User: The target is a bacterial isochorismatase.

Target sequence: MAIPRIASYPLPTAADMPANKVGWTPDPARAVLLVHDMQQYFVDFYDSTQAPVPELLANIKKLIVRCRALGIPVAYTAQPGNQDPKDRALLTDFWGTGLVADPAITDIVAELAPAPIDTVFTKWRYSAFKRSNFESWIKDAGRDQLIICGVYAHIGCLSTALEAFMLDIQPFLVGDALGDFSRDEHLMALNYAAGRCARVATLADMLGALPLPALTPALVRLDVAAQMQLSPDELFDDDNLLLLGLDSIRLMALVERWRALGAEASFVDLAETPTLAAWTSRLCGQREPAHA

Starting binder: SDDDDEEEAEEQIRELEAALEAMQKMFKEEYDALAKSSDDSEDSEEKMKKLMEQMEQFEAYFERRMKQLKRQRDRIRARKAQ

Predicted structure:
């Protein structure tokens, strides 16, 4: 028994979202994002040229970009290929033996590929919390909000939201950044969650609640200091930041954040002239171009 | 459109290649800096080990990501040829 071919259906709209029982709002200091099981294997059960896939991928990508820009940690789950029957256990009775260990299908889809700073958890059960360090990863970071997107809404996404609630973590299901087997099952999951365990929101609502800051020289200094675990006052404009200890993983994360805030600099551009003076000039100097 | 999608994939491939080259240079500079230290303390040895682990992690990431982007580009090209 395998996952069935999934018929095209439109993503839920704002009008389709259930009334929420709770008034939770996301906070960049409290939230983490989970991109749930967006592996090529699971997406291939849809016709990727038809609804909901193009919109789903675009919506999840926008959510990832916003979270990175705000310093919200991004995690992924991915089921392993060639699962040992002992580890897969009862899932075989419902779903068969699972996916083969072929990166072409076990990888997260290219459109949503994890960055090196992101964490990828092995997915063993419907809930992302089972047989993983996901709970401690969230709580050790001092966070207690979980934003959920991905597939499939009524199974792993819903199970994860319910368990987060029971762990005192506020789940947010982004209703138009989820995919499911059908519109009916998708809506069933949203209705259950809104009434029992989660805040259900559209992508537009989530982005509106998570506004972007202005990219300024002060913000750049703060961002670099935070990545290096230094006070902003300990950074001098002419220090070589790479020699001072800013590693390439953190630099890539900063580049992604600053690009999301409107910068046009690349990793290579910043690595070639690795000082706050050069970075603030390059990142912030084009803020108010003088044009006729 | 399929033309816009292919261009985006090609741009991502070019950016990834350039980032790999820049990062390899950064790792070499860090490695050389640690190797010039005459201090063979446990702290210096641990930093070298961590640097090598990061280098391996990034090389594996770039290899996997490059293969993925090329598969995506090839899919788009196949669609356009139909």
């Amino acid at each position: 028994m395998a996952i069935p071919r999934i018929a095209s259906y439109p993503l839920p709209t704002a009008a389709d979202m259930p009334a929420n029982k709770v008034g939770w709002t996301p906070d960049p200091a409290r939230a983490v994002l989970l991109v749930h099981d967006m592996q090529q294997y699971f997406v291939d059960f849809y016709d990727s040229t038809q609804a909901p896939v193009p919109e789903l991928l675009a919506n999840i990508k926008k959510l990832i970009v916003r979270c990175r820009a705000l310093g919200i940690p991004v995690a992924y789950t991915a089921q392993p290929g060639n699962q040992d029957p002992k580890d897969r256990a009862l899932l075989t009775d419902f779903w068969g033996t699972g996916l083969v260990a072929d990166p072409a299908i076990t990888d997260i889809v290219a459109e949503l590929a994890p960055a090196p700073i992101d964490t990828v958890f092995t997915k063993w059960r419907y809930s992302a919390f089972k047989r993983s360090n996901f709970e401690s990863w969230i709580k050790d970071a001092g966070r207690d909000q979980l934003i959920i997107c991905g597939v499939y809404a009524h199974i792993g996404c819903l199970s994860t939201a319910l368990e987060a609630f029971m762990l005192d973590i506020q789940p947010f299901l982004v209703g138009d950044a989820l995919g499911d087997f059908s519109r009916d099952e998708h809506l069933m999951a949203l209705n259950y969650a809104a009434g029992r365990c989660a805040r259900v929101a559209t992508l537009a609502d989530m982005l509106g609640a998570l506004p972007l800051p202005a990219l300024t020289p002060a913000l750049v200094r703060l961002d670099v200091a935070a990545q290096m675990q230094l006070s902003p006052d300990e950074l001098f404009d002419d220090d070589n930041l790479l020699l001072l200890g800013l590693d390439s993983i953190r630099l890539m994360a900063l580049v992604e954040r600053w690009r999301a805030l409107g910068a046009e600099a690349s990793f290579v551009d910043l690595a070639e002239t690795p000082t706050l003076a050069a970075w603030t000039s390059r990142l912030c100097g084009q803020r108010e171009p003088a044009h006729a | 459109s399929d033309d816009d999608d292919e261009e985006e994939a090609e741009e991502q491939i070019r950016e990834l290649e350039a980032a790999l080259e820049a990062m390899q240079k950064m790792f070499k500079e860090e490695y050389d800096a640690l190797a010039k230290s005459s201090d063979d303390s446990e702290d210096s040895e641990e930093k070298m080990k961590k640097l090598m682990e990061q280098m391996e992690q990034f090389e594996a990431y770039f290899e996997r990501r490059m293969k993925q982007l090329k598969r995506q580009r090839d899919r788009i090209r196949a669609r356009k040829a139909q």

All structures and outcomes here come from computer prediction, not from experiment.

The first candidate is Arg71Ile. In the binder's second helix, Arg71 rests against target Ala104 and forms a salt bridge with Asp107. What is the predicted net effect on binding?

Expert: A predicted net loss, with no reliable binding pose. Isoleucine cannot pair with Asp107, which probably explains it. The starting design remains the template, the best design so far.

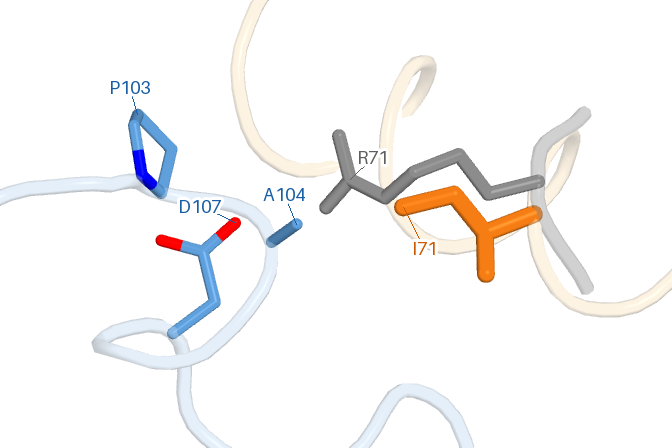
Arg71Ile laid onto the earlier pose near target Pro103, Ala104 and Asp107, with the old side chain gray, the new one orange and target residues blue. Here and below, any dashes link polar atoms that lie close in one sampled model; only those that persist from model to model count as bonds in the text.

User: Binder Gln72 lies against target Ala110. Does Gln72His give the target a stronger partner than the template?

Expert: Yes, a stronger predicted partner. Histidine keeps Ala110 and also reaches Glu111, perhaps because its flat ring covers more of this loop. Some contacts with target Phe267 and Met252 fade elsewhere, but His72 enters the template.

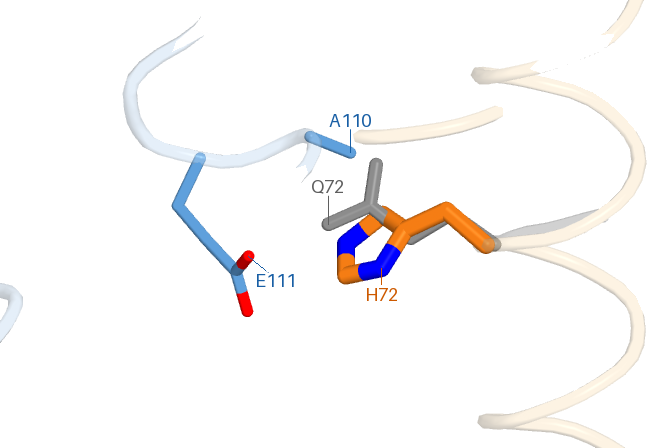
Gln72His beside target Ala110 and Glu111.

User: Binder Arg64 and Arg71 both pair with target Asp107, and Arg71 also touches Pro103 and Ala104. Is Arg64Ser with Arg71Leu better, worse or a tie?

Expert: Far worse in the prediction, with no dependable pose. Stripping positive charge from around Asp107 is the likely cause, though the substitutions' shares cannot be separated. Both arginines stay.

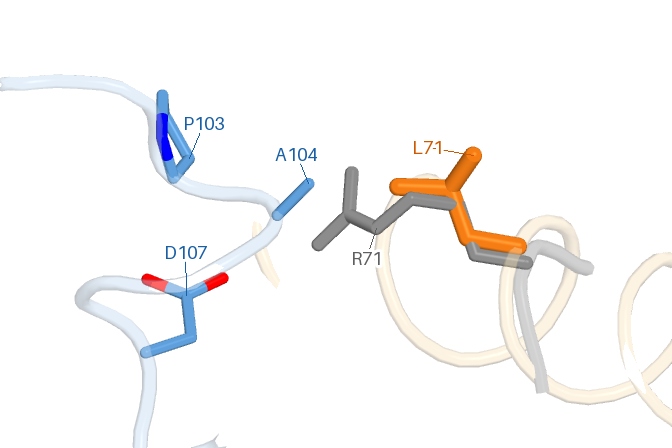
Arg71Leu near target Pro103, Ala104 and Asp107.

User: Glu15, in the binder's first helix, forms a salt bridge with target Arg259, while binder Gln54 sits against Asp247. What is the net effect of Glu15Phe with Gln54Met?

Expert: A large predicted loss, again without a credible pose. Both substitutions put nonpolar groups beside target charges, so either could be responsible. Neither is kept.

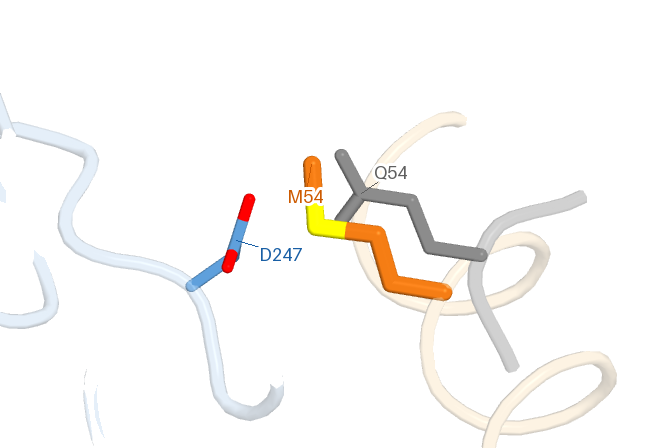
Gln54Met near target Asp247.

User: Binder Arg79 only grazes target Thr49. Does Arg79Leu make a stronger partner?

Expert: No, an equivalent one by prediction. Leucine finds no lasting contact, and binder Arg75 slips off target Gln40. This helix end seems peripheral, and the template stands.

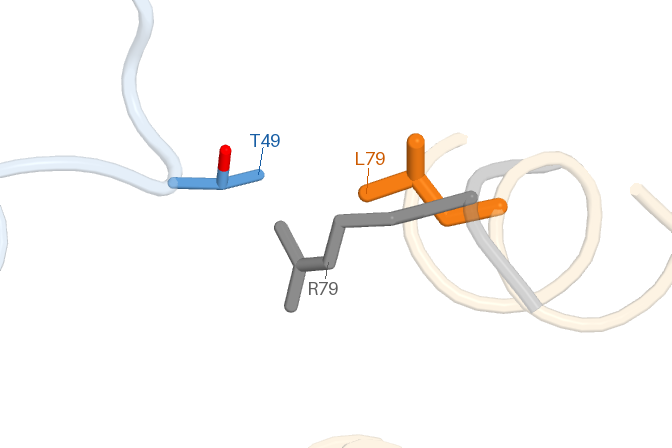
Arg79Leu near target Thr49.

User: Binder Ala19 scarcely reaches target Phe267 and Val268. How would you tag Ala19Ile?

Expert: Better, as modelled. Isoleucine settles against Phe267, and binder Met26 regains its contact with that ring. The larger hydrophobic side chain probably fills space that alanine leaves empty. Ile19 is carried forward.

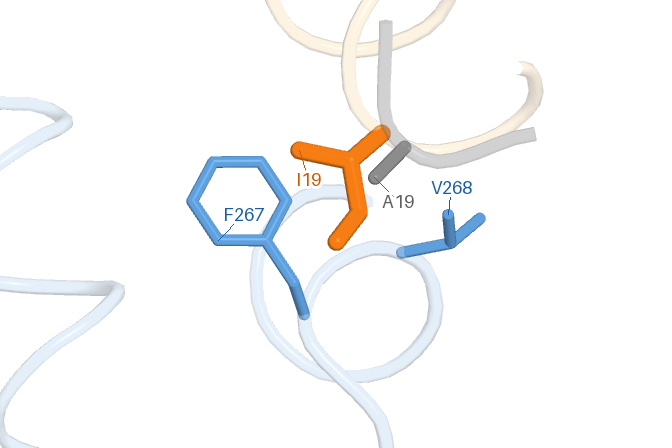
Ala19Ile beside target Phe267 and Val268.

User: Neither binder Glu29 nor Arg64 holds a steady target contact in this template. What is the net effect of Glu29Ile with Arg64Ser?

Expert: No net effect is predicted, so neither is adopted. Ile29 merely brushes target Leu243, and Ser64 makes no stable contact. Tolerance of Ser64 here suggests that losing Arg71 drove the earlier Arg64Ser and Arg71Leu result.

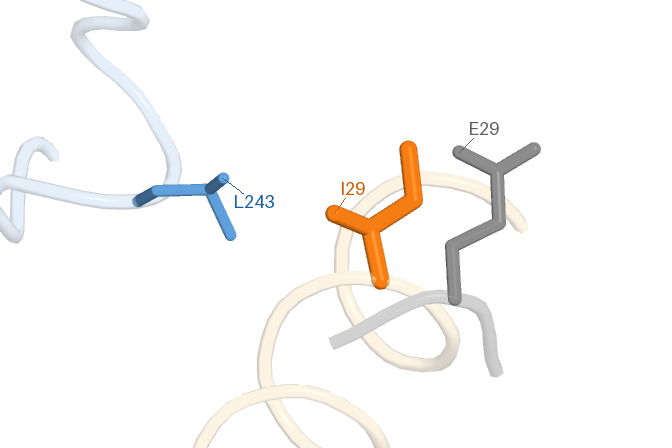
Glu29Ile near target Leu243.

User: Binder Asp4 has no regular contact, and Met23 leans on target Ser248. Does Asp4Ala with Met23Ser make a stronger partner?

Expert: Yes, it is predicted to. Ser23 hydrogen-bonds to Ser248, while Ala4 stays off the interface. Matching a small hydroxyl side chain to another is the plausible reason, although neither substitution is tested alone. Both join the template.

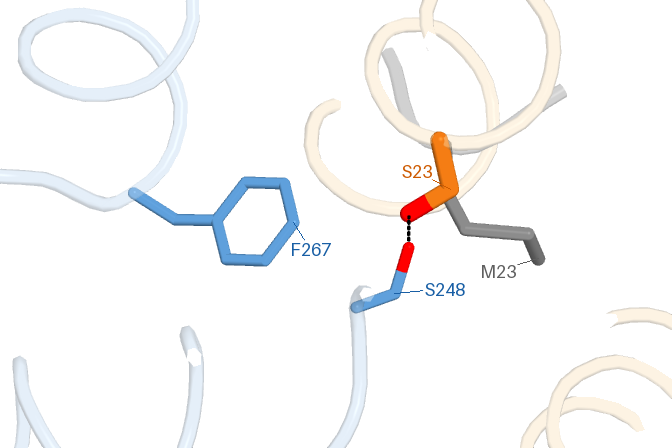
Met23Ser with target Ser248 and Phe267.

User: Binder Met26 nestles among target Leu242, Leu251, Phe267 and Ala271, and Gln54 meets Asp247. Is Met26Leu with Gln54Asn better, worse or a tie?

Expert: Worse, by prediction. Asn54 adds a hydrogen bond to Asp247, but Leu26 loses Leu251 and Phe267. Branched leucine may lack methionine's flexible reach, though Asn54 could also contribute. The template is unchanged.

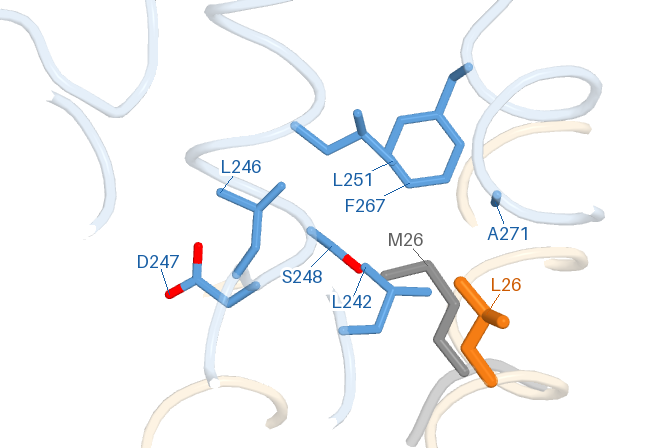
Met26Leu amid target residues including Leu242, Leu251, Phe267 and Ala271.

User: Binder Gln24 has no consistent target contact. What is the net effect of Gln24Lys?

Expert: No net effect in the model. Lysine finds no partner either, so its charge presumably has little to act on. Gln24 stays.

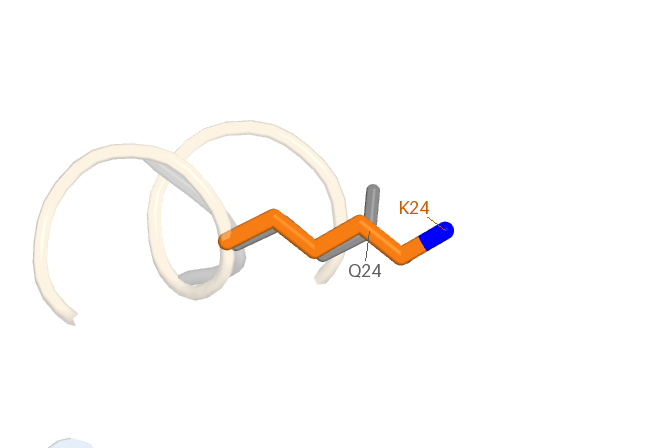
Gln24Lys, with no target residue close enough to draw.

User: Binder Ile19 now touches target Met252 and Phe267, and Gln54 still lies against Asp247. Does Ile19Tyr with Gln54Arg make a stronger partner?

Expert: No, a weaker predicted one. Tyr19 hydrogen-bonds to the target's Ser248 backbone, and Arg54 forms a salt bridge with Asp247. However, binder Phe58 loses Ser248 and Met252, and Met26 loses Ala271. Tyrosine may crowd its neighbors, although Arg54's part is unresolved. Both are dropped.

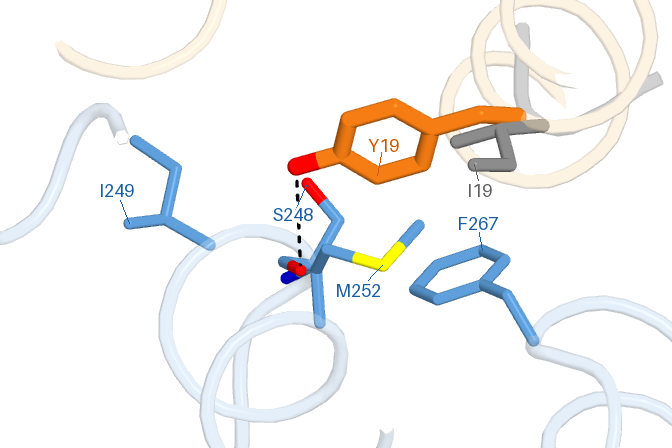
Ile19Tyr among target Ser248, Ile249, Met252 and Phe267.

User: Binder Ala33 just skims target Leu243. How would you tag Ala33Gly combined with Gln54Asp, at the position facing target Asp247?

Expert: A predicted tie, leaving the template as it is. Gly33 loses that faint contact, and Asp54 sits against Asp247 despite their like charges. The contacts don't explain the absence of a penalty, but position 54 appears not to need a complementary charge.

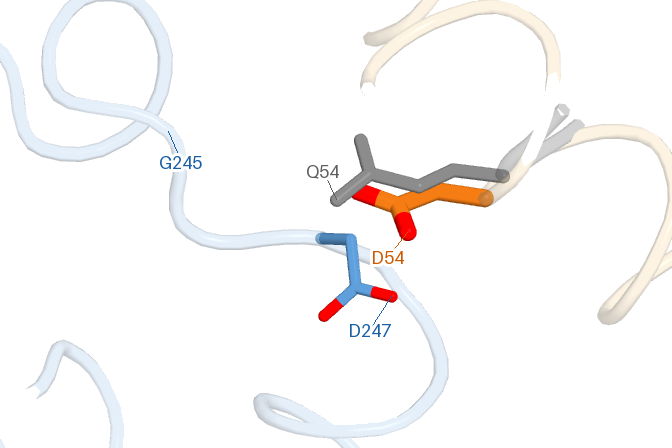
Gln54Asp near target Gly245 and Asp247.

User: What is the net effect of Ile19Phe alone, replacing the side chain that touches target Met252 and Phe267?

Expert: A predicted net loss. Phe19 keeps both and adds Ser248, but binder Phe58 again loses Ser248 and Met252. Binder Glu15 also loses its salt bridge with Arg259, though Arg64 regains one with Asp107. As with tyrosine, the ring seems too bulky, so Ile19 remains.

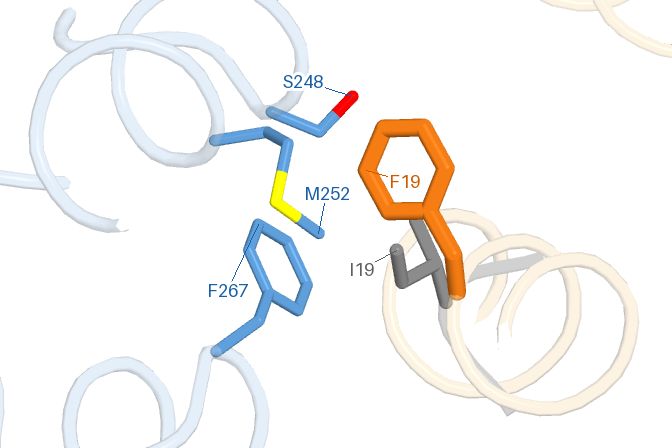
Ile19Phe among target Ser248, Met252 and Phe267.

User: Binder Glu30 lightly touches target Leu242, Leu243 and Gly245, while Glu53 has no steady contact. Does Glu30Gln with Glu53Ser make a stronger partner?

Expert: Yes, a stronger one in the prediction. Gln30 rests on Leu242 and hydrogen-bonds to the backbone of Leu242 and Leu246, while Ser53 stays unengaged. Unlike glutamate, the amide can donate hydrogen bonds to backbone carbonyls. That probably helps, though Ser53's role isn't isolated. Both enter the template.

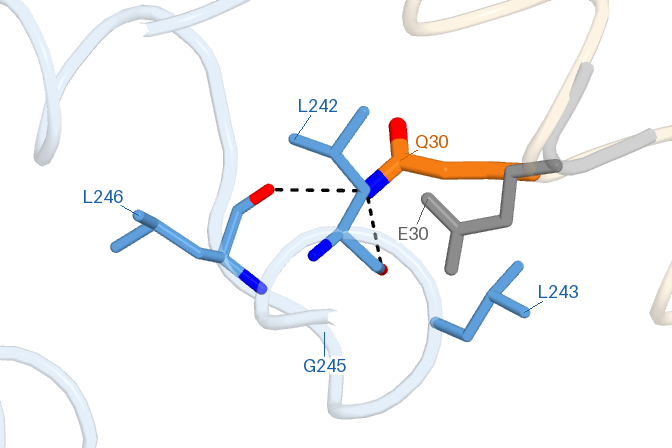
Glu30Gln beside target Leu242, Leu243, Gly245 and Leu246.

User: Binder Gln57 makes glancing contact with target Ile249. Is Gln57Asp better, worse or a tie?

Expert: A tie, as computed. Aspartate's contact with Ile249 is similarly faint, probably too faint to matter. Gln57 is retained.

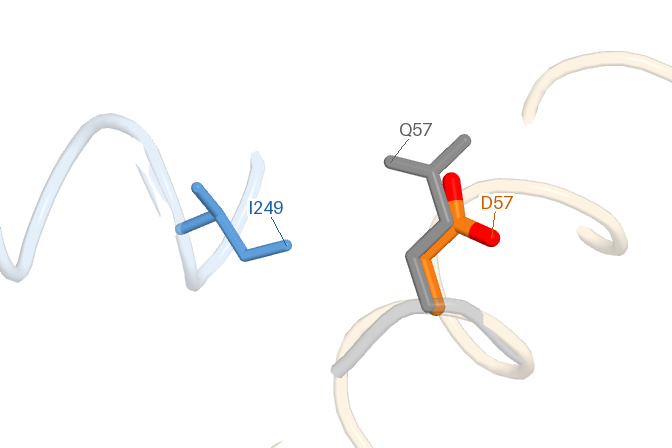
Gln57Asp near target Ile249.

User: Binder Glu7 has no persistent target contact. What is the net effect of Glu7Ala?

Expert: No predicted net effect. Alanine is equally unengaged, as expected for a position outside the interface, and the template keeps Glu7.

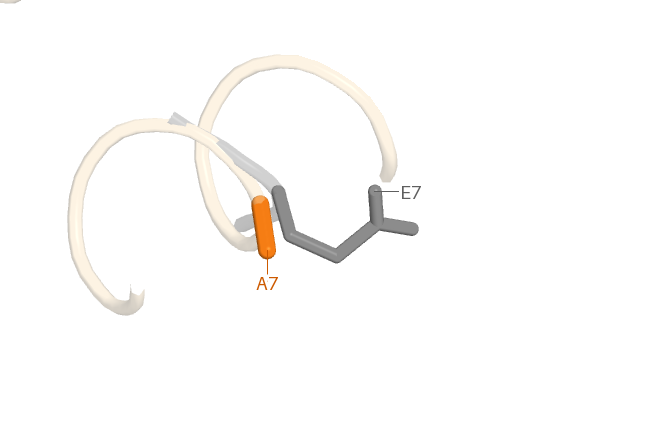
Glu7Ala, with no target residue near enough to show.

User: Which design is best overall, and what does this target want from a binder?

Expert: The best carries Asp4Ala, Ala19Ile, Met23Ser, Glu30Gln, Glu53Ser and Gln72His. It is predicted to bind far better than the starting design, with a confidently modelled interface.

Final binder: SDDADEEEAEEQIRELEAILEASQKMFKEQYDALAKSSDDSEDSEEKMKKLMSQMEQFEAYFERRMKQLKRHRDRIRARKAQ

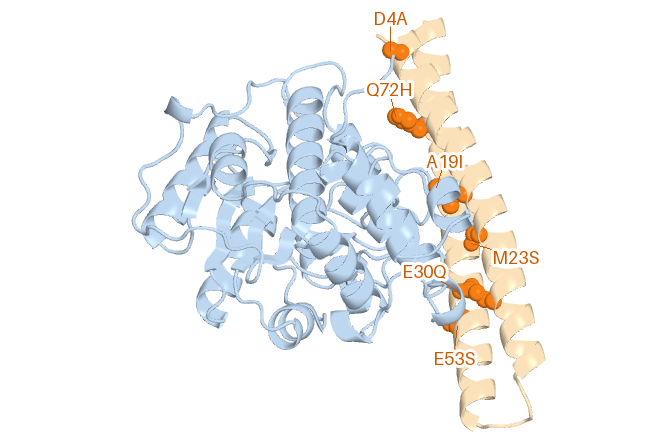
The whole final complex, with the target pale blue, the binder pale orange and side chains that differ from the start as orange spheres.

On the binder's first helix, the predictions favor well-fitted hydrophobic side chains: Ile19 against target Met252 and Phe267, and flexible Met26 among Leu242, Leu251, Phe267 and Ala271. Around them, the favored design uses polar residues: Glu15 opposite Arg259, a small hydroxyl at 23 for Ser248, and a neutral amide at 30 for the backbone of Leu242 and Leu246. The evidence for positions 15, 23, 26 and 30 comes from paired substitutions.

On the second helix, they favor Arg71 opposite target Asp107 and His72 against Ala110 and Glu111. Other contacts are present but untested by substitution: binder Phe58 and Tyr61 cover target Met252, Arg65 and Gln68 hydrogen-bond to the backbone of Ala110 and Ile108, and Arg75 pairs with Asp44.

The predictions disfavor aromatic rings at binder position 19 and aliphatic replacements for Arg71, and show no gain from the changes tried at peripheral positions 7, 24, 57 and 79. Above all, they favor new contacts that leave the neighboring packing intact.